# Trying replacements in a nanobody against an LprI family protein

The target was a lysozyme inhibitor LprI family protein from Acetobacteraceae: MRKTLPLAILFSIASGAHLPLAEPAGQETDGCLAPLNTAAIVTCLDTEAEAWDQRLNTAYAALQKRIFPQQREPLRAAQRLWIHYRDANCRFYGAQDGSIRQIEVALCRRDMTRSRARELDAAMPAH

The starting nanobody, numbered sequentially like the target, was: QVQLVESGGGLVQAGGSLRLSCAASGFTTSNYIMHWYRQAPGKEREWVAAILGIGGSTHYADSVKGRFTISRDNAKNTVYLQMNSLKPEDTAVYYCNVNILQDDGGIEQYWGQGTQVTVSS

Predicted starting complex, target first:
């Protein structure tokens, strides 16, 4: 019995060099630190901090509705302490010399608020 | 006169490492932001990393976080970019930039000439 070799179908899939390998990293690209004047840098950072503050407040309110009753006061106490900590920590940067302190304070506020908003989002119960 | 001189570029295999240097001179203030930017052929210049002159806080683009580290040696007035786990998409001309903050809120910008980084697969 003679067996013929199976015909191998060669798919010439030239994966185009145009396929994106990943989304641009623009979501966390820090465009606020691009070459601008100091006031423009601070305004950009403050705008982002306000957006993150709104997201933080939304996450906190949603979390308060969904956690167990015995968790509500611990969360409230933690959030109150966190607000005081953020304010004190960012004042530390504002006590330094030079106009760069304005950028450091604005960075501190944005970054801490963003981190806390993400932390509360991650704490959301599955139920 | 403010001068920025980049060095340390070259050809490296994917997964390899390079350290770029930016030797800075002609200013004595700490009121500055040092940046690394990169530009691949046919693409817009892309911000990579920043370090602040006071406090030394560091900031990174998402595409390089965890792989690249910006640092400063104040005694040498030199800023470094340690690039680890290099990928072909890191291939670009890398530019050092300093933004010197003025008392009136303006910024004086200075650029180096760039150093080529080529990452082969």
């Amino acid at each position: 019995m003679r067996k013929t070799l199976p015909l191998a179908i060669l798919f010439s899939i030239a994966s185009g060099a145009h396929l994106p390998l990943a989304e641009p990293a623009g979501q966390e690209t820090d465009g606020c630190l691009a070459p601008l004047n100091t006031a423009a840098i601070v305004t950009c950072l403050d705008t982002e901090a306000e957006a993150w503050d709104q997201r933080l407040n939304t996450a906190y309110a949603a979390l308060q509705k969904r956690i167990f009753p015995q968790q509500r006061e611990p969360l409230r106490a933690a959030q109150r302490l966190w607000i005081h900590y953020r304010d004190a920590n960012c004042r530390f940067y504002g006590a330094q010399d030079g106009s760069i302190r304005q950028i450091e304070v604005a960075l501190c506020r944005r970054d801490m608020t963003r981190s806390r908003a993400r932390e509360l989002d991650a704490a959301m119960p599955a139920h | 006169q403010v001068q920025l001189v980049e060095s340390g570029g070259g050809l490296v295999q994917a997964g390899g490492s390079l350290r770029l240097s930016c030797a800075a001179s002609g200013f004595t203030t700490s009121n500055y932001i040092m940046h690394w930017y990169r530009q691949a052929p046919g693409k817009e210049r892309e911000w990579v990393a920043a370090i602040l002159g006071i406090g030394g806080s560091t900031h990174y683009a998402d595409s390089v976080k965890g792989r690249f580290t910006i640092s400063r040696d104040n005694a040498k007035n030199t800023v470094y970019l340690q690039m680890n786990s290099l990928k072909p998409e890191d291939t670009a001309v890398y530019y050092c930039n300093v933004n010197i903050l003025q008392d009136d809120g303006g910024i004086e910008q200075y650029w180096g000439q760039g150093t080529q980084v080529t990452v082969s697969s």

All structures and binding outcomes here were computed, and none was measured.

## Trial 1: Leu52 to Tyr, Leu101 to Arg

The binder's Leu52, in CDR2, rested on target Ile100, Glu104 and Leu107, and its Leu101, in CDR3, on Ile100. The variant was predicted to engage the target less strongly than the baseline, the best design so far. No reliable pose emerged. Larger, more polar side chains may have suited this mostly hydrophobic patch poorly.

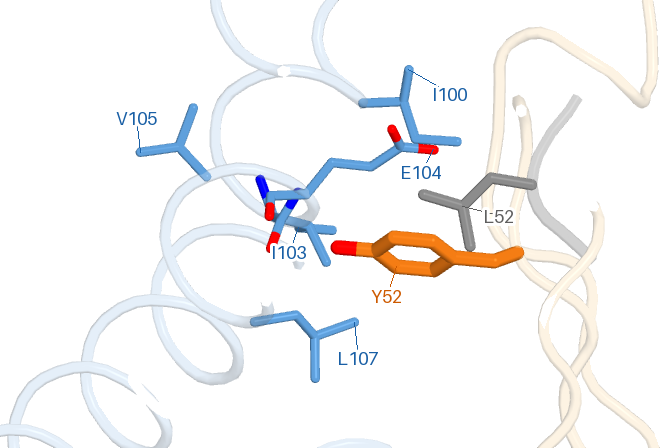
Leu52 to Tyr near target Ile100, Glu104 and Leu107, with the old side chain gray, the new one orange and target residues blue. Only one of the repeated predictions is pictured each time, with dashes for its possible hydrogen bonds; only those that persist from model to model count as bonds in the text.

## Trial 2: Tyr32 to Phe, Gly55 to Asp

Tyr32, in CDR1, grazed target Ile100, while Gly55, in CDR2, grazed Gln96 and Glu104. The pair seemed to hurt predicted binding, and its placement was uncertain. Asp may have been repelled by target Glu104, though its effect was not isolated.

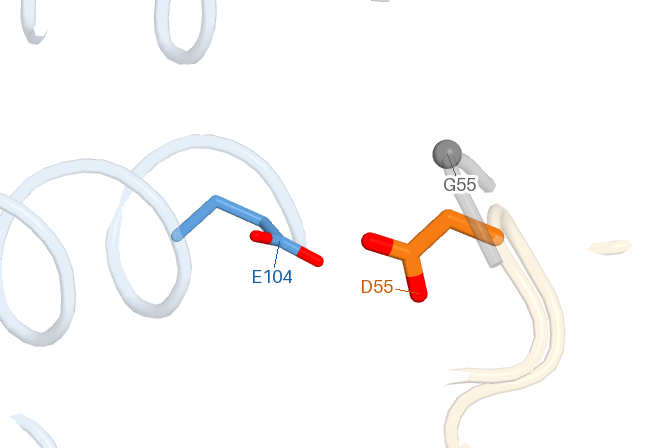
Gly55 to Asp beside target Glu104.

## Trial 3: Ile107 to Phe

The binder's Ile107, in CDR3, lay against the target loop at Leu36 and Asn37. With Phe, modelled association was disfavored relative to the baseline. There was no dependable pose to explain this, but the ring may have been too bulky.

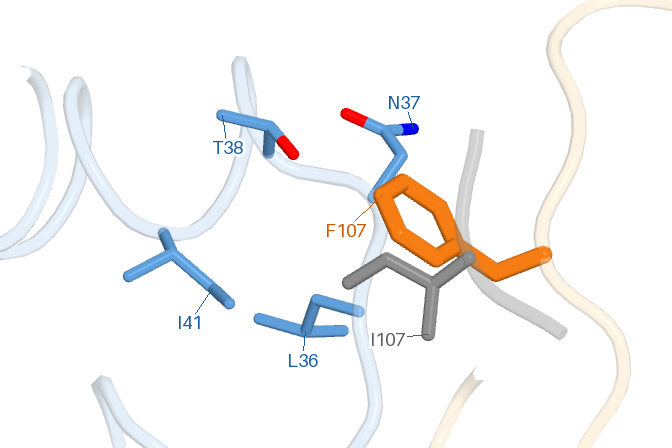
Ile107 to Phe, laid onto the earlier design's pose, near target Leu36, Asn37 and Thr38.

## Trial 4: Gly55 to Phe, Gly106 to Asn

Gly55 only skimmed target Gln96 and Glu104, and Gly106, in CDR3, had no lasting contact. Together, the replacements tightened the predicted hold, and both entered the baseline.

Phe55 packed against target Phe92 and Tyr93, while Asn106 brushed Leu36 and Asn37. The new aromatic packing plausibly outweighed losses elsewhere, including binder Ser57's hydrogen bond to target Glu104.

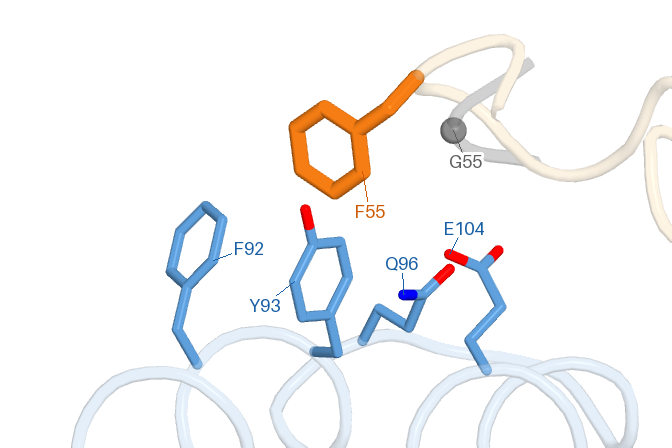
Gly55 to Phe with target Phe92, Tyr93, Gln96 and Glu104.

## Trial 5: Tyr32 to Met, Gly53 to Phe

Tyr32 lightly touched target Ile100, as Gly53, in CDR2, did Glu104. Computed binding deteriorated relative to the baseline, and the pose was unresolved. A ring in place of glycine may have crowded the loop, but either replacement could have been responsible.

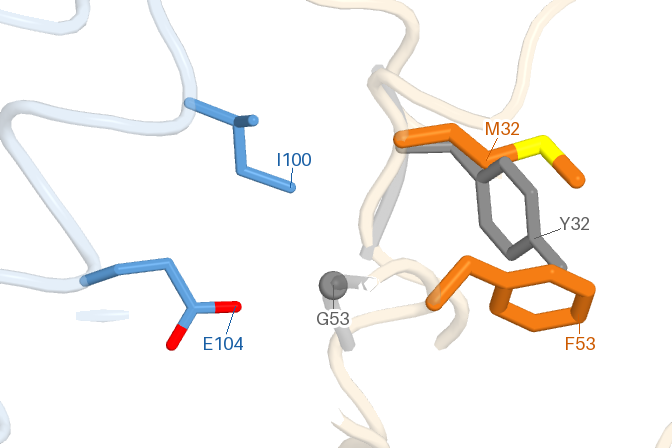
Tyr32 to Met and Gly53 to Phe near target Ile100 and Glu104.

## Trial 6: Ile107 to Asn

Ile107 contacted target Leu36 and Asn37 and shared a backbone hydrogen bond with Leu36. The Asn variant showed a gain in predicted affinity and became the baseline.

Asn107 hydrogen-bonded to the target's Leu36 backbone and Thr38. The pose shifted, with binder Tyr37 gaining a bond to the target's Ala34 backbone and binder Gly105 losing its bonds to Thr38. A compact amide apparently matched these polar groups better than Ile or Phe did.

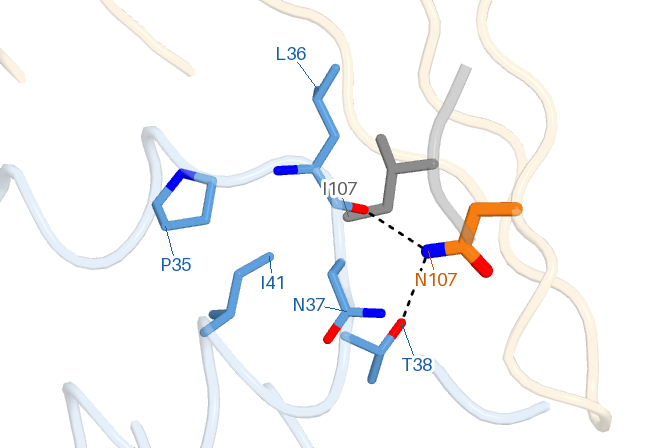
Ile107 to Asn beside target Leu36, Asn37 and Thr38.

## Trial 7: Asn31 to Gly, Phe55 to Arg

Asn31, in CDR1, sat against target Gly98 and Ile100 and bonded to the latter's backbone, while Phe55 leaned on Phe92 and Tyr93. The variant was expected to engage the target far less strongly than the baseline. It could not be placed reliably. Removing both the amide and the ring probably weakened two footholds at once.

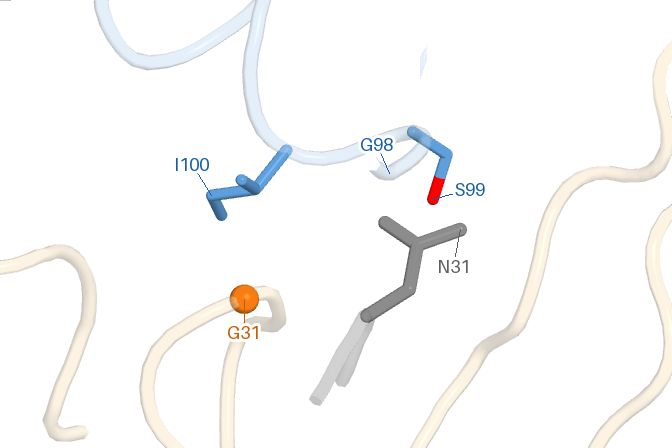
Asn31 to Gly near target Gly98, Ser99 and Ile100.

## Trial 8: Tyr32 to Ser, Asn99 to Tyr

Tyr32 still grazed target Ile100, and binder Asn99, in CDR3, packed against target Leu36 and bonded to its backbone. The pair seemed to help predicted binding and was carried forward.

Ser32 remained marginal, but Tyr99 spanned target Ala34, Pro35 and Leu36 and bonded to the Ala34 backbone. As the pose shifted, binder Gly105 bonded to target Asn37 and Thr38, and binder Asn106 to Asn37, while binder Tyr37 lost its bond. Tyrosine's blend of packing and hydrogen bonding may have helped, though it was not tested alone.

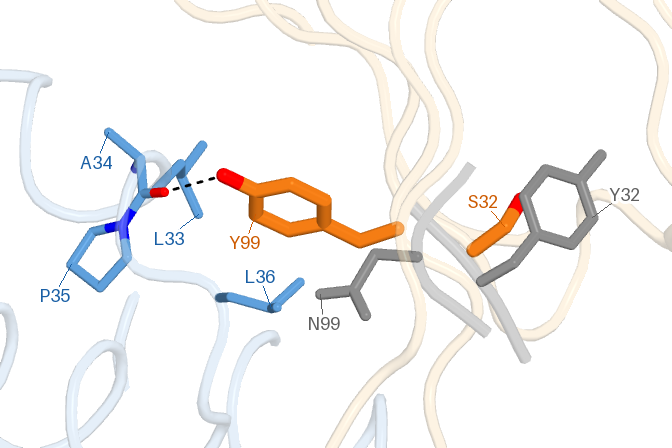
Asn99 to Tyr and Tyr32 to Ser, with target Leu33, Ala34, Pro35 and Leu36.

## Trial 9: Phe55 to Asp

Phe55 lay against target Phe92 and Tyr93. With Asp, modelled association was strongly disfavored relative to the baseline, and no trustworthy pose was found. This lone replacement supported the value of the ring, since a short, charged side chain would cover aromatic neighbors poorly and might repel target Glu104.

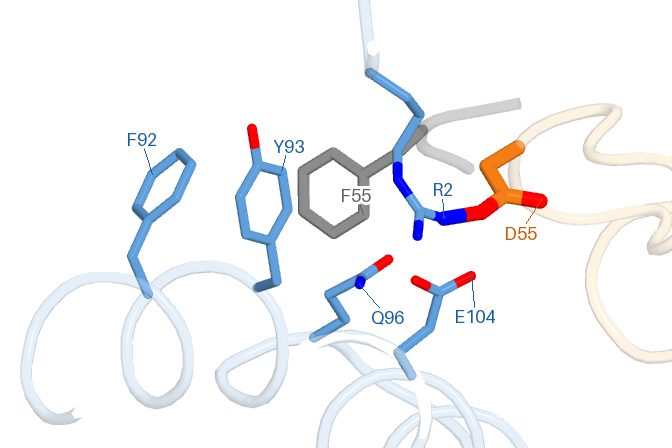
Phe55 to Asp near target Phe92, Tyr93 and Glu104.

## Trial 10: Leu52 to Ala

Leu52 now rested on target Ile100 and Leu107. Shortening it loosened the predicted hold. The pose moved, and Ala52 merely brushed target Glu104, suggesting that a methyl group could not reach the hydrophobic patch.

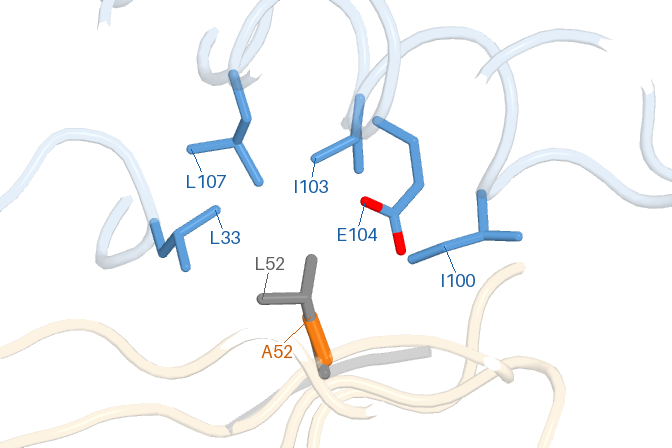
Leu52 to Ala near target Ile100, Glu104 and Leu107.

## Trial 11: Tyr99 to Phe, Leu101 to Phe

Tyr99 covered target Ala34 through Leu36 and bonded to the Ala34 backbone, while Leu101 touched Ile100. Computed binding deteriorated sharply relative to the baseline.

Phe99 moved onto target Leu36, Asn37 and Ile41, and Phe101 contacted Ile100 and Ile103. The Ala34 bond vanished, as did those from binder Gly105 and Asn106. Losing the hydroxyl or adding bulk at 101 may have unsettled CDR3.

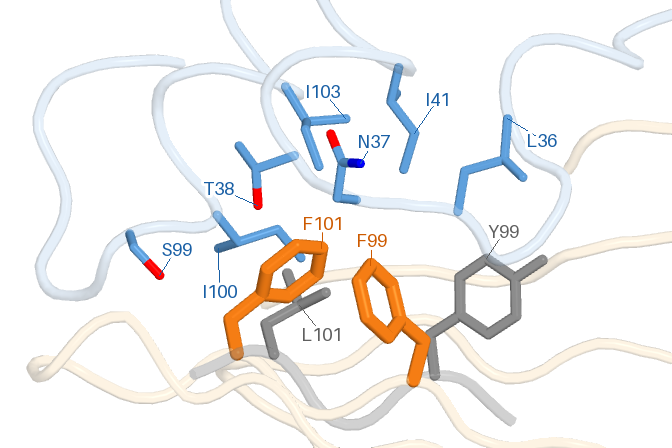
Tyr99 to Phe and Leu101 to Phe, with target Leu36, Asn37, Ile41, Ile100 and Ile103.

## Trial 12: Leu52 to Ile

Leu52 contacted target Ile100 and Leu107. The Ile variant showed a gain in predicted affinity over the baseline and replaced it.

Ile52 kept both partners and added target Leu33 and Ile103, while binder Tyr37 regained its bond to the Ala34 backbone. Leu and Ile are the same size, so branching nearer the backbone probably fitted the patch better.

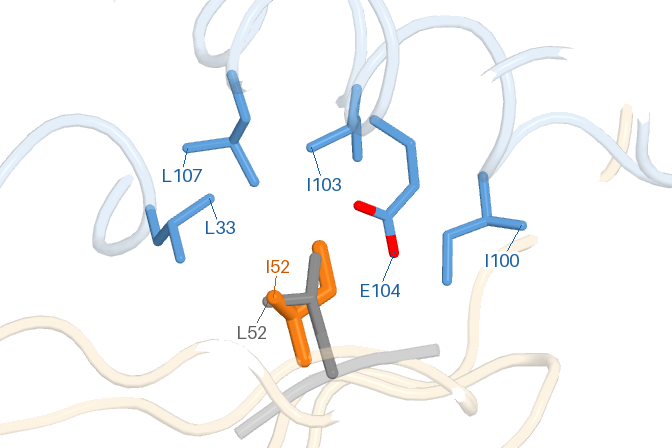
Leu52 to Ile among target Leu33, Ile100, Ile103 and Leu107.

## Trial 13: Ser32 to Asn, Asn106 to Pro

Ser32 skimmed target Ile100, and Asn106 hydrogen-bonded to target Asn37. The pair seemed to hurt predicted binding greatly.

Asn32 stayed marginal, and Pro106 made no stable contact. Binder Gly105 lost its bonds to target Asn37 and Thr38, although binder Asp103 gained one to the target's Ser99 backbone. Proline lacks asparagine's amide and restricts the backbone, making it the likelier, though unproven, cause.

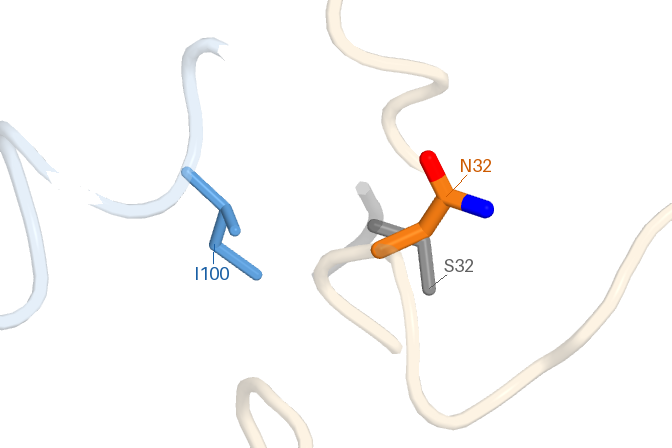
Ser32 to Asn near target Ile100, with the old binder laid onto the new pose.

## Trial 14: Gly105 to Asn

Gly105, in CDR3, bonded through its backbone to target Asn37 and Thr38. The Asn variant was predicted to engage the target less strongly than the baseline.

Asn105 bonded to Thr38, and binder Lys65 gained a salt bridge to target Asp30, but positions 105 and 106 both lost their bonds to Asn37. Glycine's flexibility may have allowed a better loop shape.

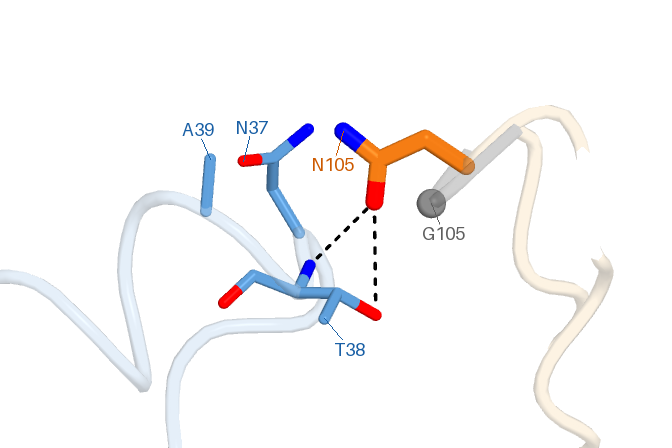
Gly105 to Asn beside target Asn37, Thr38 and Ala39.

## Trial 15: Ala50 to Ile, Leu101 to Val

Ala50, in CDR2, touched target Leu33, and Leu101 now packed against Ile100 and Ile103. The pair seemed to hurt predicted binding severely.

Ile50 still met Leu33, while Val101 reached target Ser99 and Ile100 but not Ile103. In the framework, Tyr37 lost its bond to target Ala34, and Trp47 lost contact with Gly31 and Ala34. Crowding at 50, shorter reach at 101, or both could have been the cause.

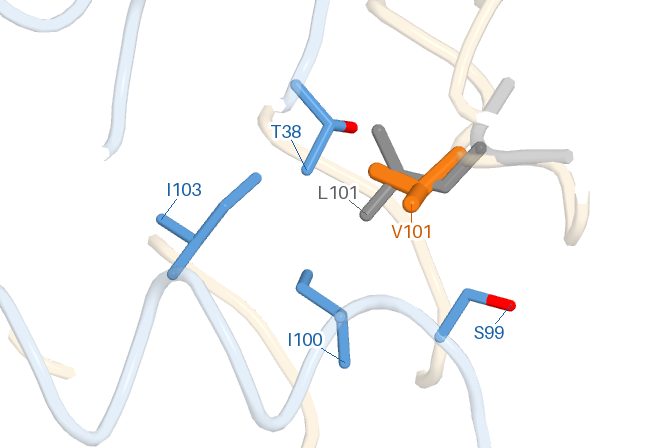
Leu101 to Val near target Ser99, Ile100 and Ile103.

## What this target wants from a binder

The best design came from trial 12 and carried Ser32, Ile52, Phe55, Tyr99, Asn106 and Asn107. It was predicted to bind far better than the start, with a confidently modelled interface.

Its sequence was: QVQLVESGGGLVQAGGSLRLSCAASGFTTSNSIMHWYRQAPGKEREWVAAIIGIFGSTHYADSVKGRFTISRDNAKNTVYLQMNSLKPEDTAVYYCNVYILQDDGNNEQYWGQGTQVTVSS

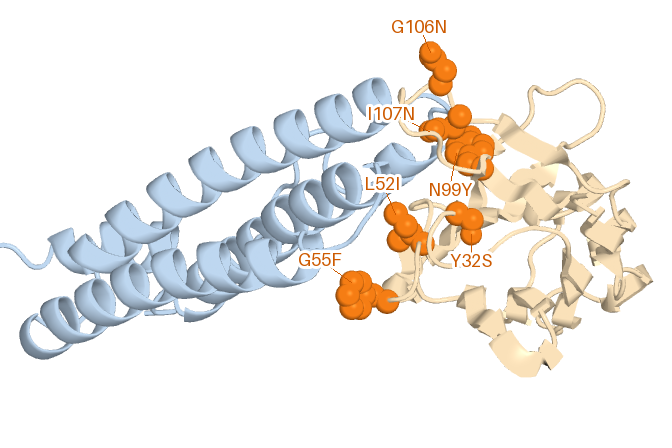
The final complex, with the target pale blue, the binder pale orange and side chains that differ from the start as orange spheres.

On the target's helices, the predictions favored hydrophobic side chains of the proper shape: binder Ile52 against Leu33, Ile100, Ile103 and Leu107, and binder Phe55 against Phe92 and Tyr93. Binder Ala50 and Leu101 also packed there, though neither was varied alone.

Along target Ala34 through Thr38, the predictions favored hydrogen bonding from binder Tyr99, the Gly105 backbone, Asn106 and Asn107, supported by framework Tyr37. They disfavored Ala at binder position 52, Asp at 55, Asn at 105 and Phe at 107. Paired replacements gave less certain warnings against Tyr at 52, Arg at 55, Phe at 99 and Pro at 106.